# Substitutions in a minibinder against a PPOX class F420-dependent oxidoreductase

The target was a PPOX class F420-dependent oxidoreductase from Actinomycetota.

Target sequence: MTPHRVRFATARVATLATVDGSGAPHAVPVAFAVDGDTVWSAVDAKPKRRTALRRLDNIRAEPRVSLLAQHWDEDWSALWWVRVDGLAVVTDEPSAVDRAVALLKAKYEQYRTVDVHGPVIQVAVHAWRGWSAA

Starting binder sequence: DDGDPGVVFSEAVWKSVLDVAIEAARIALETGTAEAKRSFANLYRVYLRAARRQLPGDPELRRALAPRRRRLRRLVRRLRAQ

In silico complex, binder last:
């Protein structure tokens, strides 16, 4: 496993970048889990606003996405970022939902006390890019 | 070994890409919306471009991916028949 993959996988939040059908950019923070070359993310079971659904609509219209994780530190020798580029699908297929939920519950204590029923975002990562000070 | 080194995918990456493409094709079939079909078309173009670059030169990889590639082709045929 390369340093970029480890840094990204252990990061607690990433920015998910999507575009809508007209090409307008959208970026939101997400919880996520890495499983090999797949990244999983879920949404709340009861979204209260259509804004919370924007990333799902964007992925359905345009499947190319990026996720960025980064670390800021006052010790600049500790700075890094990792961007993954991938192809995403929004799915409520039961085995995909079960896998994503299991991985998220393993990574985040906060997911262990909520019911996540789907849908989930499945990202096939085809590029890992990063930079680190040193 | 005649492709761009920055676009060579491992077998694991190929399987993940194909799984996502298959799921996107299935969704496009099930929903029938123009958006789902465009989303799949964008994915399929990316897949085809990478496959043309890498797969002709790697028969072992082609064999490993054959079941997924066959399933994707069947879904594409069904989409075109709609």
């Amino acid at each position: 496993m390369t340093p970029h993959r480890v840094r990204f996988a252990t990061a607690r939040v990433a920015t998910l970048a999507t575009v809508d059908g007209s090409g307008a950019p959208h970026a939101v923070p997400v919880a996520f889990a890495v499983d090999g070359d797949t990244v999983w993310s879920a949404v709340d079971a009861k979204p209260k606003r259509r804004t919370a659904l924007r990333r799902l609509d964007n992925i359905r219209a345009e499947p190319r996405v990026s996720l960025l994780a980064q670390h800021w530190d006052e010790d600049w020798s500790a700075l890094w970022w990792v961007r993954v580029d991938g192809l995403a699908v929004v799915t409520d297929e039961p085995s995909a939902v079960d896998r994503a939920v299991a991985l998220l519950k393993a990574k985040y204590e906060q997911y262990r006390t909520v019911d996540v029923h789907g849908p989930v975002i499945q990202v096939a990562v085809h590029a890992w890019r990063g930079w680190s000070a040193a | 070994d005649d492709g761009d080194p920055g676009v060579v995918f491992s077998e694991a990456v190929w399987k993940s890409v194909l799984d996502v493409a298959i799921e996107a094709a299935r969704i496009a079939l099930e929903t029938g919306t123009a958006e789902a079909k465009r989303s799949f078309a964008n994915l399929y173009r990316v897949y085809l471009r990478a496959a043309r670059r890498q797969l002709p030169g790697d028969p072992e990889l082609r064999r490993a991916l054959a079941p997924r590639r066959r399933r994707l082709r069947r879904l594409v045929r069904r989409l075109r028949a709609q």

All structures and binding outcomes described here are computational predictions, and none was measured experimentally.

Design 1. S16M sharply decreased predicted affinity relative to the starting binder, the first reference. Ser16, in the binder's first helix, had hydrogen bonded to the backbone of target Asp37 and to target Thr38 while resting against target Ala124. With methionine, the binder could not be placed reliably on the target. The longer side chain has no hydroxyl to make those bonds and probably did not fit the space.

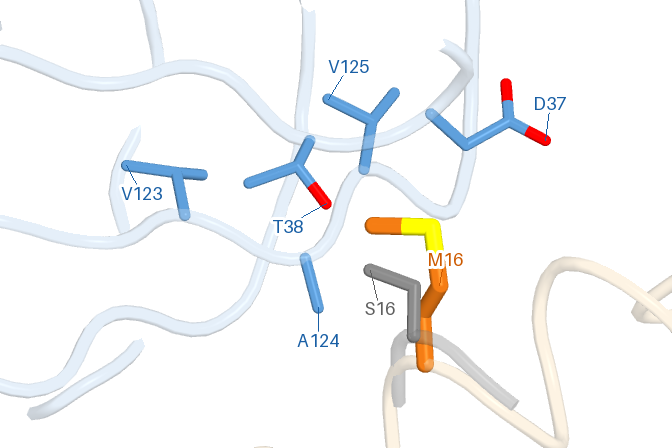
S16M beside target Asp37, Thr38 and Ala124, with the old side chain in gray, the new one in orange and target residues in blue. Only one of the repeated predictions is pictured each time, with dashes for its possible hydrogen bonds; some don't hold up in repeat predictions, and the text doesn't count them.

Design 2. V13T+E23Y produced a large decrease in predicted affinity. In the first helix, Val13 had touched target Asp37 and His126, while Glu23 had lain against target Val89 and Thr91 and hydrogen bonded to the latter. No dependable complex emerged for the variant. An aromatic ring at position 23 may have disrupted the bond to Thr91, but this design could not separate the two substitutions.

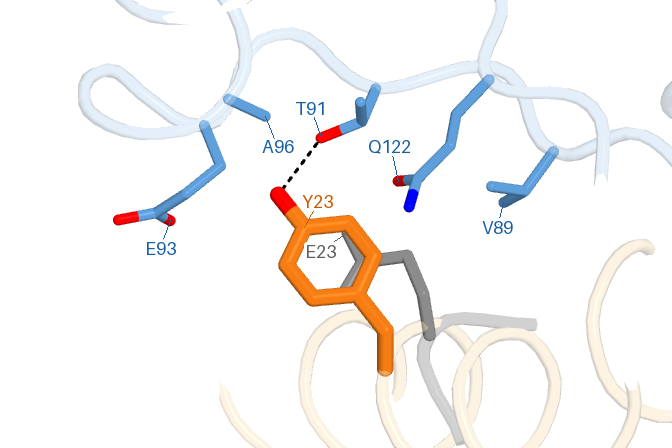
E23Y with target Val89, Thr91, Glu93 and Gln122.

Design 3. V13R left predicted affinity essentially unchanged. Arg13 stayed against target Asp37 and formed a salt bridge with it, but gave up valine's contact with target His126 and brought a positive charge close to target Arg5. The gain and the costs may have cancelled out. The starting binder remained the reference.

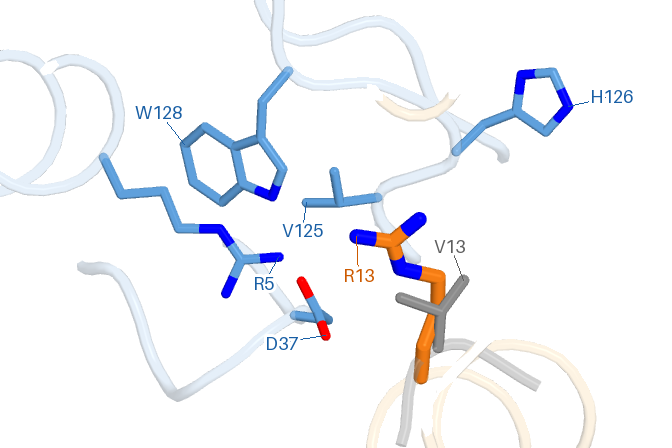
V13R among target Arg5, Asp37 and His126.

Design 4. With A24S, predicted affinity increased. Ala24, in the first helix, had sat against Val89 on a target strand, whereas serine only grazed it and showed no new hydrogen bond to the target. The contacts did not explain the improvement. A24S was carried forward in the new reference.

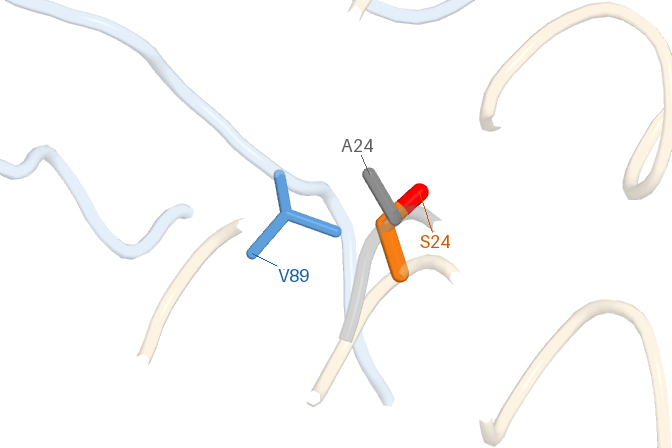
A24S next to target Val89.

Design 5. A12S increased predicted affinity by a wide margin. Ala12, early in the first helix, had hardly reached Asp37 in a target loop. Ser12 hydrogen bonded to it, and binder Ser16 also settled against that aspartate. A hydroxyl adds a hydrogen bond donor with very little bulk, which probably suited this acidic site. The reference now carried A12S+A24S.

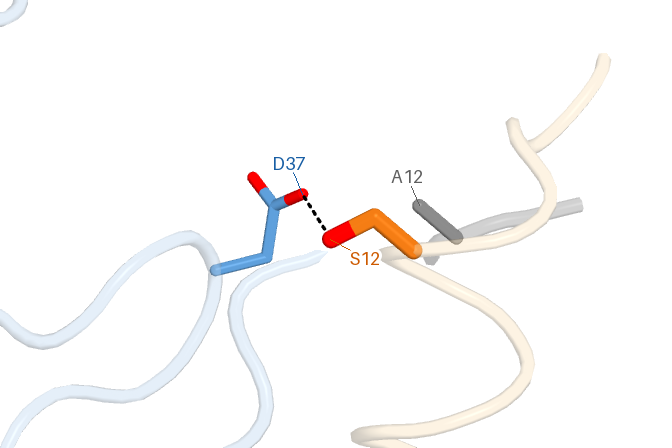
A12S next to target Asp37.

Design 6. V20I decreased predicted affinity substantially. Ile20, in the first helix, met the same target residues as valine: Val89, Gln122 and Ala124. Around it, however, binder Ser16 lost its packing and backbone hydrogen bond with target Asp37, and binder Val17 moved from target Ala124 to Leu87. In the second helix, Asn42 gained a bond to the backbone of target Arg60, while Arg49 approached the similarly charged target Arg64. One extra carbon appeared sufficient to shift the binder on a closely fitting surface.

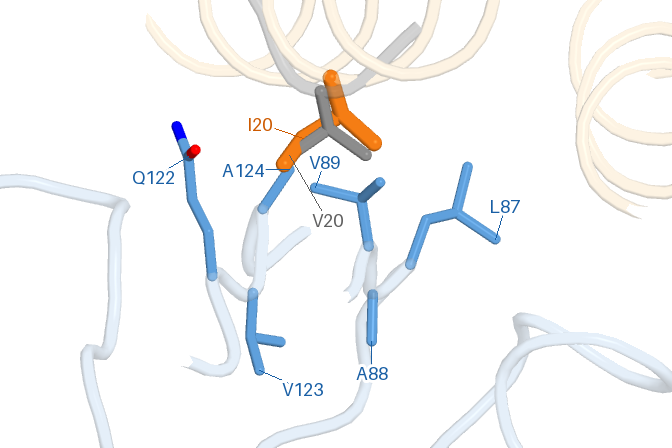
V20I with target Leu87, Val89, Gln122 and Ala124.

Design 7. R26H brought a steep decrease in predicted affinity. Arg26, in the first helix, had leaned on target Glu93 and formed a salt bridge with it, whereas His26 kept no consistent contact with the target. Histidine is shorter and mostly uncharged at neutral pH, so it probably lacked both the reach and the charge to complement this acidic loop residue.

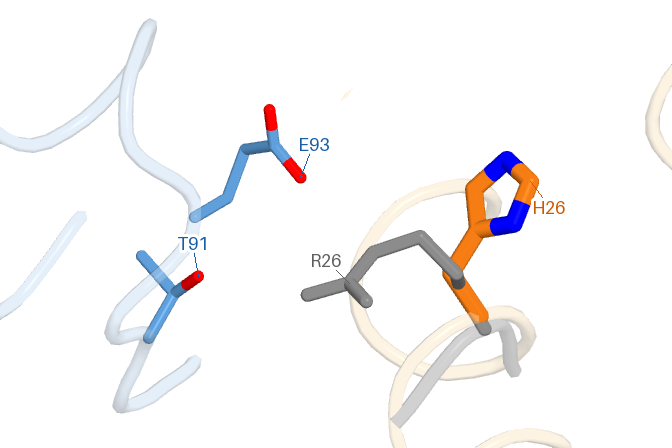
R26H near target Thr91 and Glu93.

Design 8. After V13L, predicted affinity decreased greatly. Valine had contacted target Asp37 and His126, and the leucine variant had no trustworthy bound arrangement. Size alone was an unlikely cause, since arginine had been tolerated in design 3. Leucine branches farther from the backbone than valine and may have crowded Asp37 without offering a polar interaction in return.

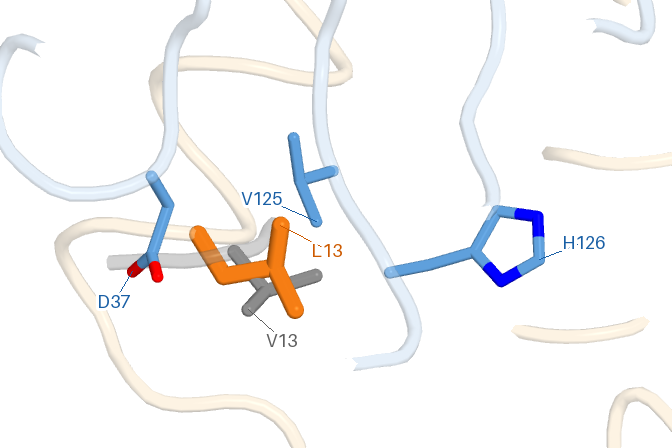
V13L with target Asp37, Val125 and His126.

Design 9. F9I+N42D strongly decreased predicted affinity. Phe9, in the loop before the first helix, had rested on target His126. Asn42, in the second helix, had touched target Pro63 and hydrogen bonded to the backbone of target Ala61. The variant's placement was too uncertain to assign new contacts. Isoleucine lacks a flat ring to lay against histidine, and aspartate cannot donate a hydrogen bond as asparagine can, so either substitution could have been responsible.

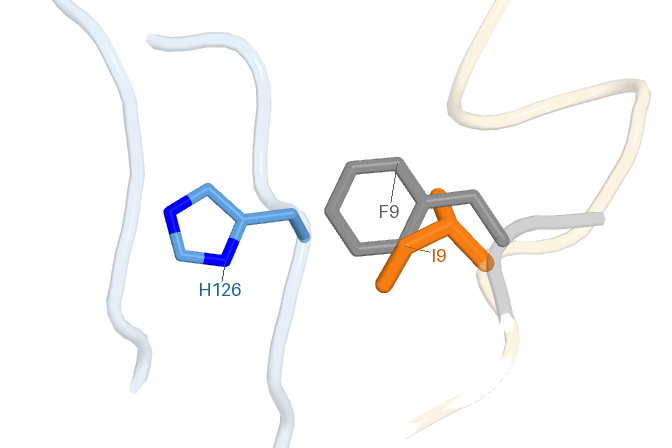
F9I beside target His126, with the variant laid onto the earlier design's pose.

Design 10. R26S led to a large decrease in predicted affinity. Ser26 made no lasting target contact in place of arginine's packing and salt bridge with target Glu93. A ring and a small polar side chain had now given the same result, suggesting that length and positive charge mattered here.

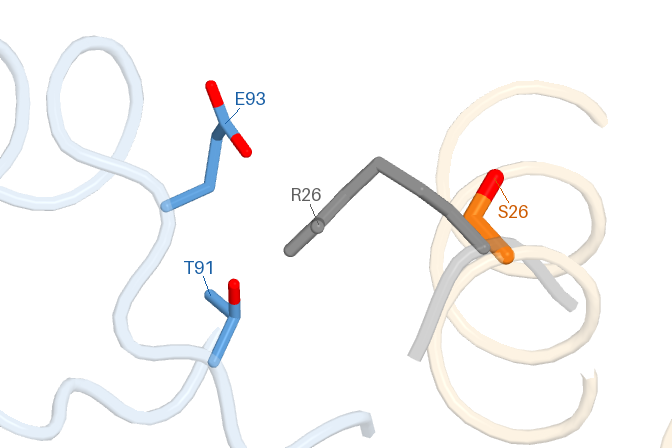
R26S near target Thr91 and Glu93.

Design 11. L43I increased predicted affinity. Leu43, in the second helix, had contacted target Pro63, and isoleucine kept that contact while also reaching target Leu87, plausibly covering the hydrophobic patch better. Two close pairings of negative charges disappeared: binder Glu23 with target Glu93, and binder Glu35 with target Asp57. The salt bridge from binder Arg26 to Glu93 was lost too, so that bridge alone may not explain designs 7 and 10. L43I joined A12S+A24S in the reference.

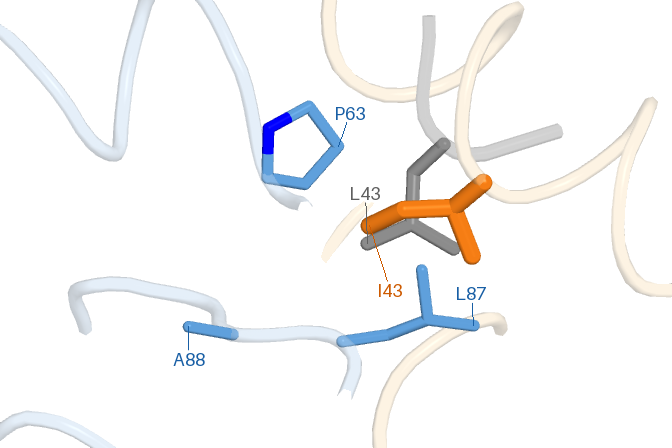
L43I with target Pro63, Leu87 and Ala88.

Design 12. With F9Q+S16L, predicted affinity decreased sharply. Phe9 had lain against target His126, and Ser16 had fitted against target Asp37 and Ala124, hydrogen bonding to the Asp37 backbone and to target Thr38. The variant yielded no reliable binding geometry. As in design 1, a larger nonpolar residue had replaced the serine, a plausible cause, although losing the ring at position 9 may also have contributed.

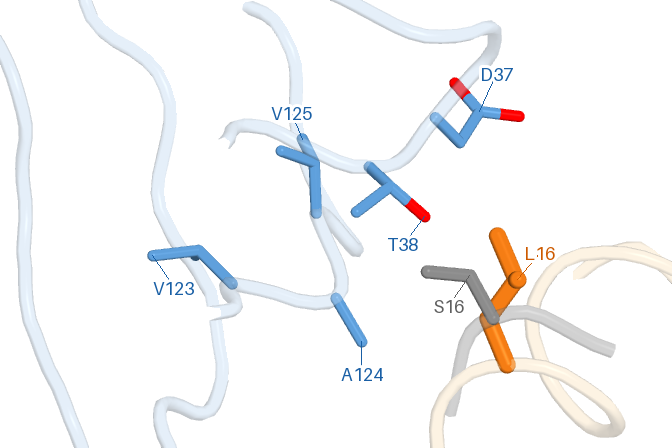
S16L among target Asp37, Thr38 and Ala124.

Design 13. F9W+V13T gave an increase in predicted affinity. Trp9 preserved the aromatic contact with target His126. Thr13 also touched His126, as valine had, but now hydrogen bonded to target Asp37 through both side chain and backbone. Binder Arg26 regained its salt bridge with target Glu93, although binder Glu23 again came near that negative charge. Threonine offers a hydroxyl within a valine-like shape and tryptophan a broader ring, so either or both may have helped. The result also cast suspicion on E23Y in design 2, though the backgrounds differed. Both substitutions entered the reference.

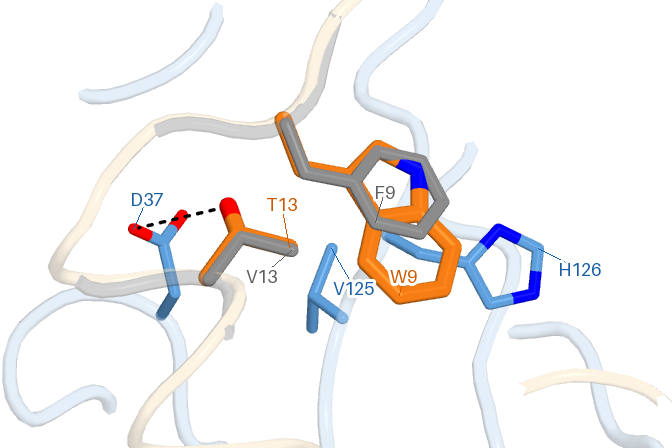
F9W+V13T with target Asp37, Val125 and His126.

Design 14. S16Y+V20T caused a large decrease in predicted affinity, and the binder adopted a different pose. Tyr16 lay against target Arg64 and Leu87, having left serine's partners Asp37, Thr38 and Ala124. Val20 had contacted target Leu87, Val89, Gln122 and Ala124, whereas Thr20 met Leu87 and His126. Tyrosine was probably too large for the original site, and threonine put a hydroxyl on a mostly nonpolar patch, but their effects were not isolated.

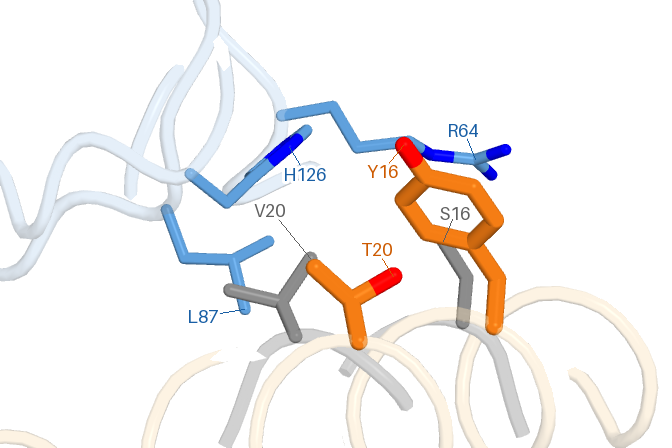
S16Y+V20T with target Arg64, Leu87 and His126, the old binder laid onto the new pose.

Design 15. S39Q decreased predicted affinity. Ser39, in the second helix, had only brushed target Ile59, Arg60 and Pro63, while glutamine pressed against Arg60. Binder Ile27 gained contact with target Thr91, and binder Asn42 bonded to the backbone of target Ala61. However, binder Arg26 lost its salt bridge, and binder Glu35 left Ala61 and approached the negatively charged target Asp57. The longer side chain may have nudged the binder into a poorer arrangement of charges.

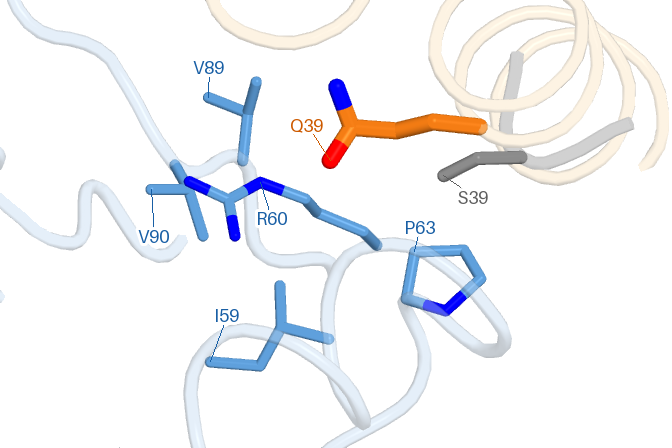
S39Q beside target Ile59, Arg60 and Pro63.

Design 16. For D1H+S24L, predicted affinity decreased steeply. Asp1, at the binder's N terminus, had made only glancing contact with target Arg129, and His1 had no stable partner. Leu24 sat against target Val89, which serine had merely skimmed. Binder Ser10 gained a hydrogen bond to target Asp37, but binder Val20 lost target Leu87, and target Glu93 lost both its salt bridge to Arg26 and its unfavorable closeness to Glu23. Leucine may have wedged the first helix outward, although an effect of D1H could not be excluded.

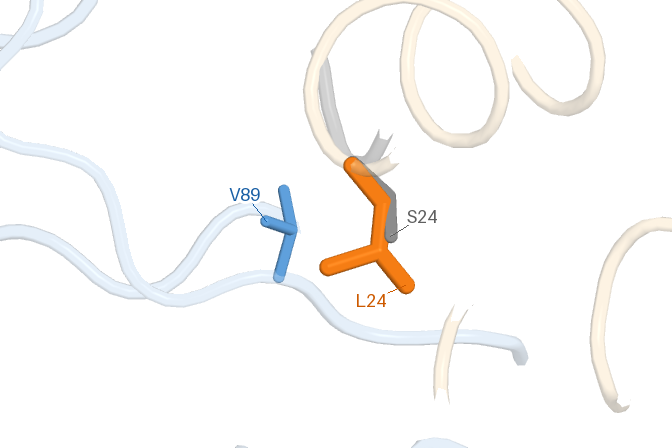
S24L next to target Val89.

Design 17. S10R+S12Y resulted in a decrease in predicted affinity. Ser10, in the binder's opening loop, had lightly touched target Asp37, and Arg10 placed its positive charge near target Arg5. Tyr12 scarcely reached Asp37 and lost serine's hydrogen bond to it. Binder Asp1 and Asp2 gained contacts with target Arg129 and Ala127, respectively. The repulsion, the missing bond or both probably outweighed these additions, and the reference was retained.

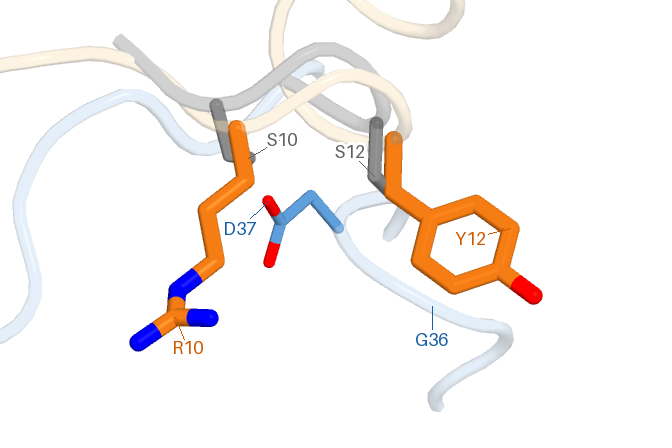
S10R+S12Y with target Gly36 and Asp37.

Design 13 was the best overall, carrying F9W+A12S+V13T+A24S+L43I. Its interface was confidently modelled, and its predicted affinity was far higher than that of the starting binder.

Final binder sequence: DDGDPGVVWSESTWKSVLDVAIESARIALETGTAEAKRSFANIYRVYLRAARRQLPGDPELRRALAPRRRRLRRLVRRLRAQ

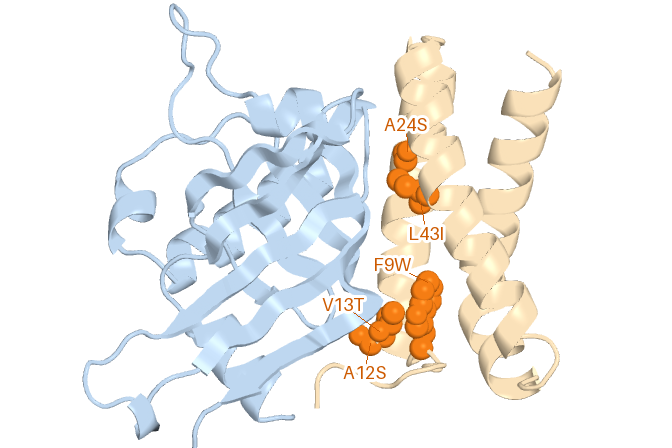
The whole final complex, with the target in pale blue, the binder in pale orange and the side chains that differ from the start as orange spheres.

The predictions favored a binder that surrounds target Asp37 with small hydroxyl side chains: Ser12, Thr13 and Ser16, the last also bonding to target Thr38. Beside this polar cluster, they favored an aromatic residue at binder position 9 against target His126, although that position was only varied in paired substitutions. The preferred hydrophobic contacts came from binder Val20 on the target strand surface of Leu87, Val89, Gln122 and Ala124, and from binder Ile43 spanning target Pro63 and Leu87. Farther along the first helix, the best design kept Glu23 bonded to target Thr91 and the long, positive Arg26 facing target Glu93. Serine was preferred at binder positions 24 and 39, despite making little contact.

The predictions disfavored added bulk at binder positions 16, 20 and 39, and probably at 12, 23 and 24, where the evidence came from paired substitutions. They also argued against leucine at position 13, shorter neutral residues at 26 and, more tentatively, positive charge near target Arg5. Larger side chains that gained a local contact often cost interactions elsewhere, and the increases in predicted affinity came mostly from small adjustments of shape or polarity.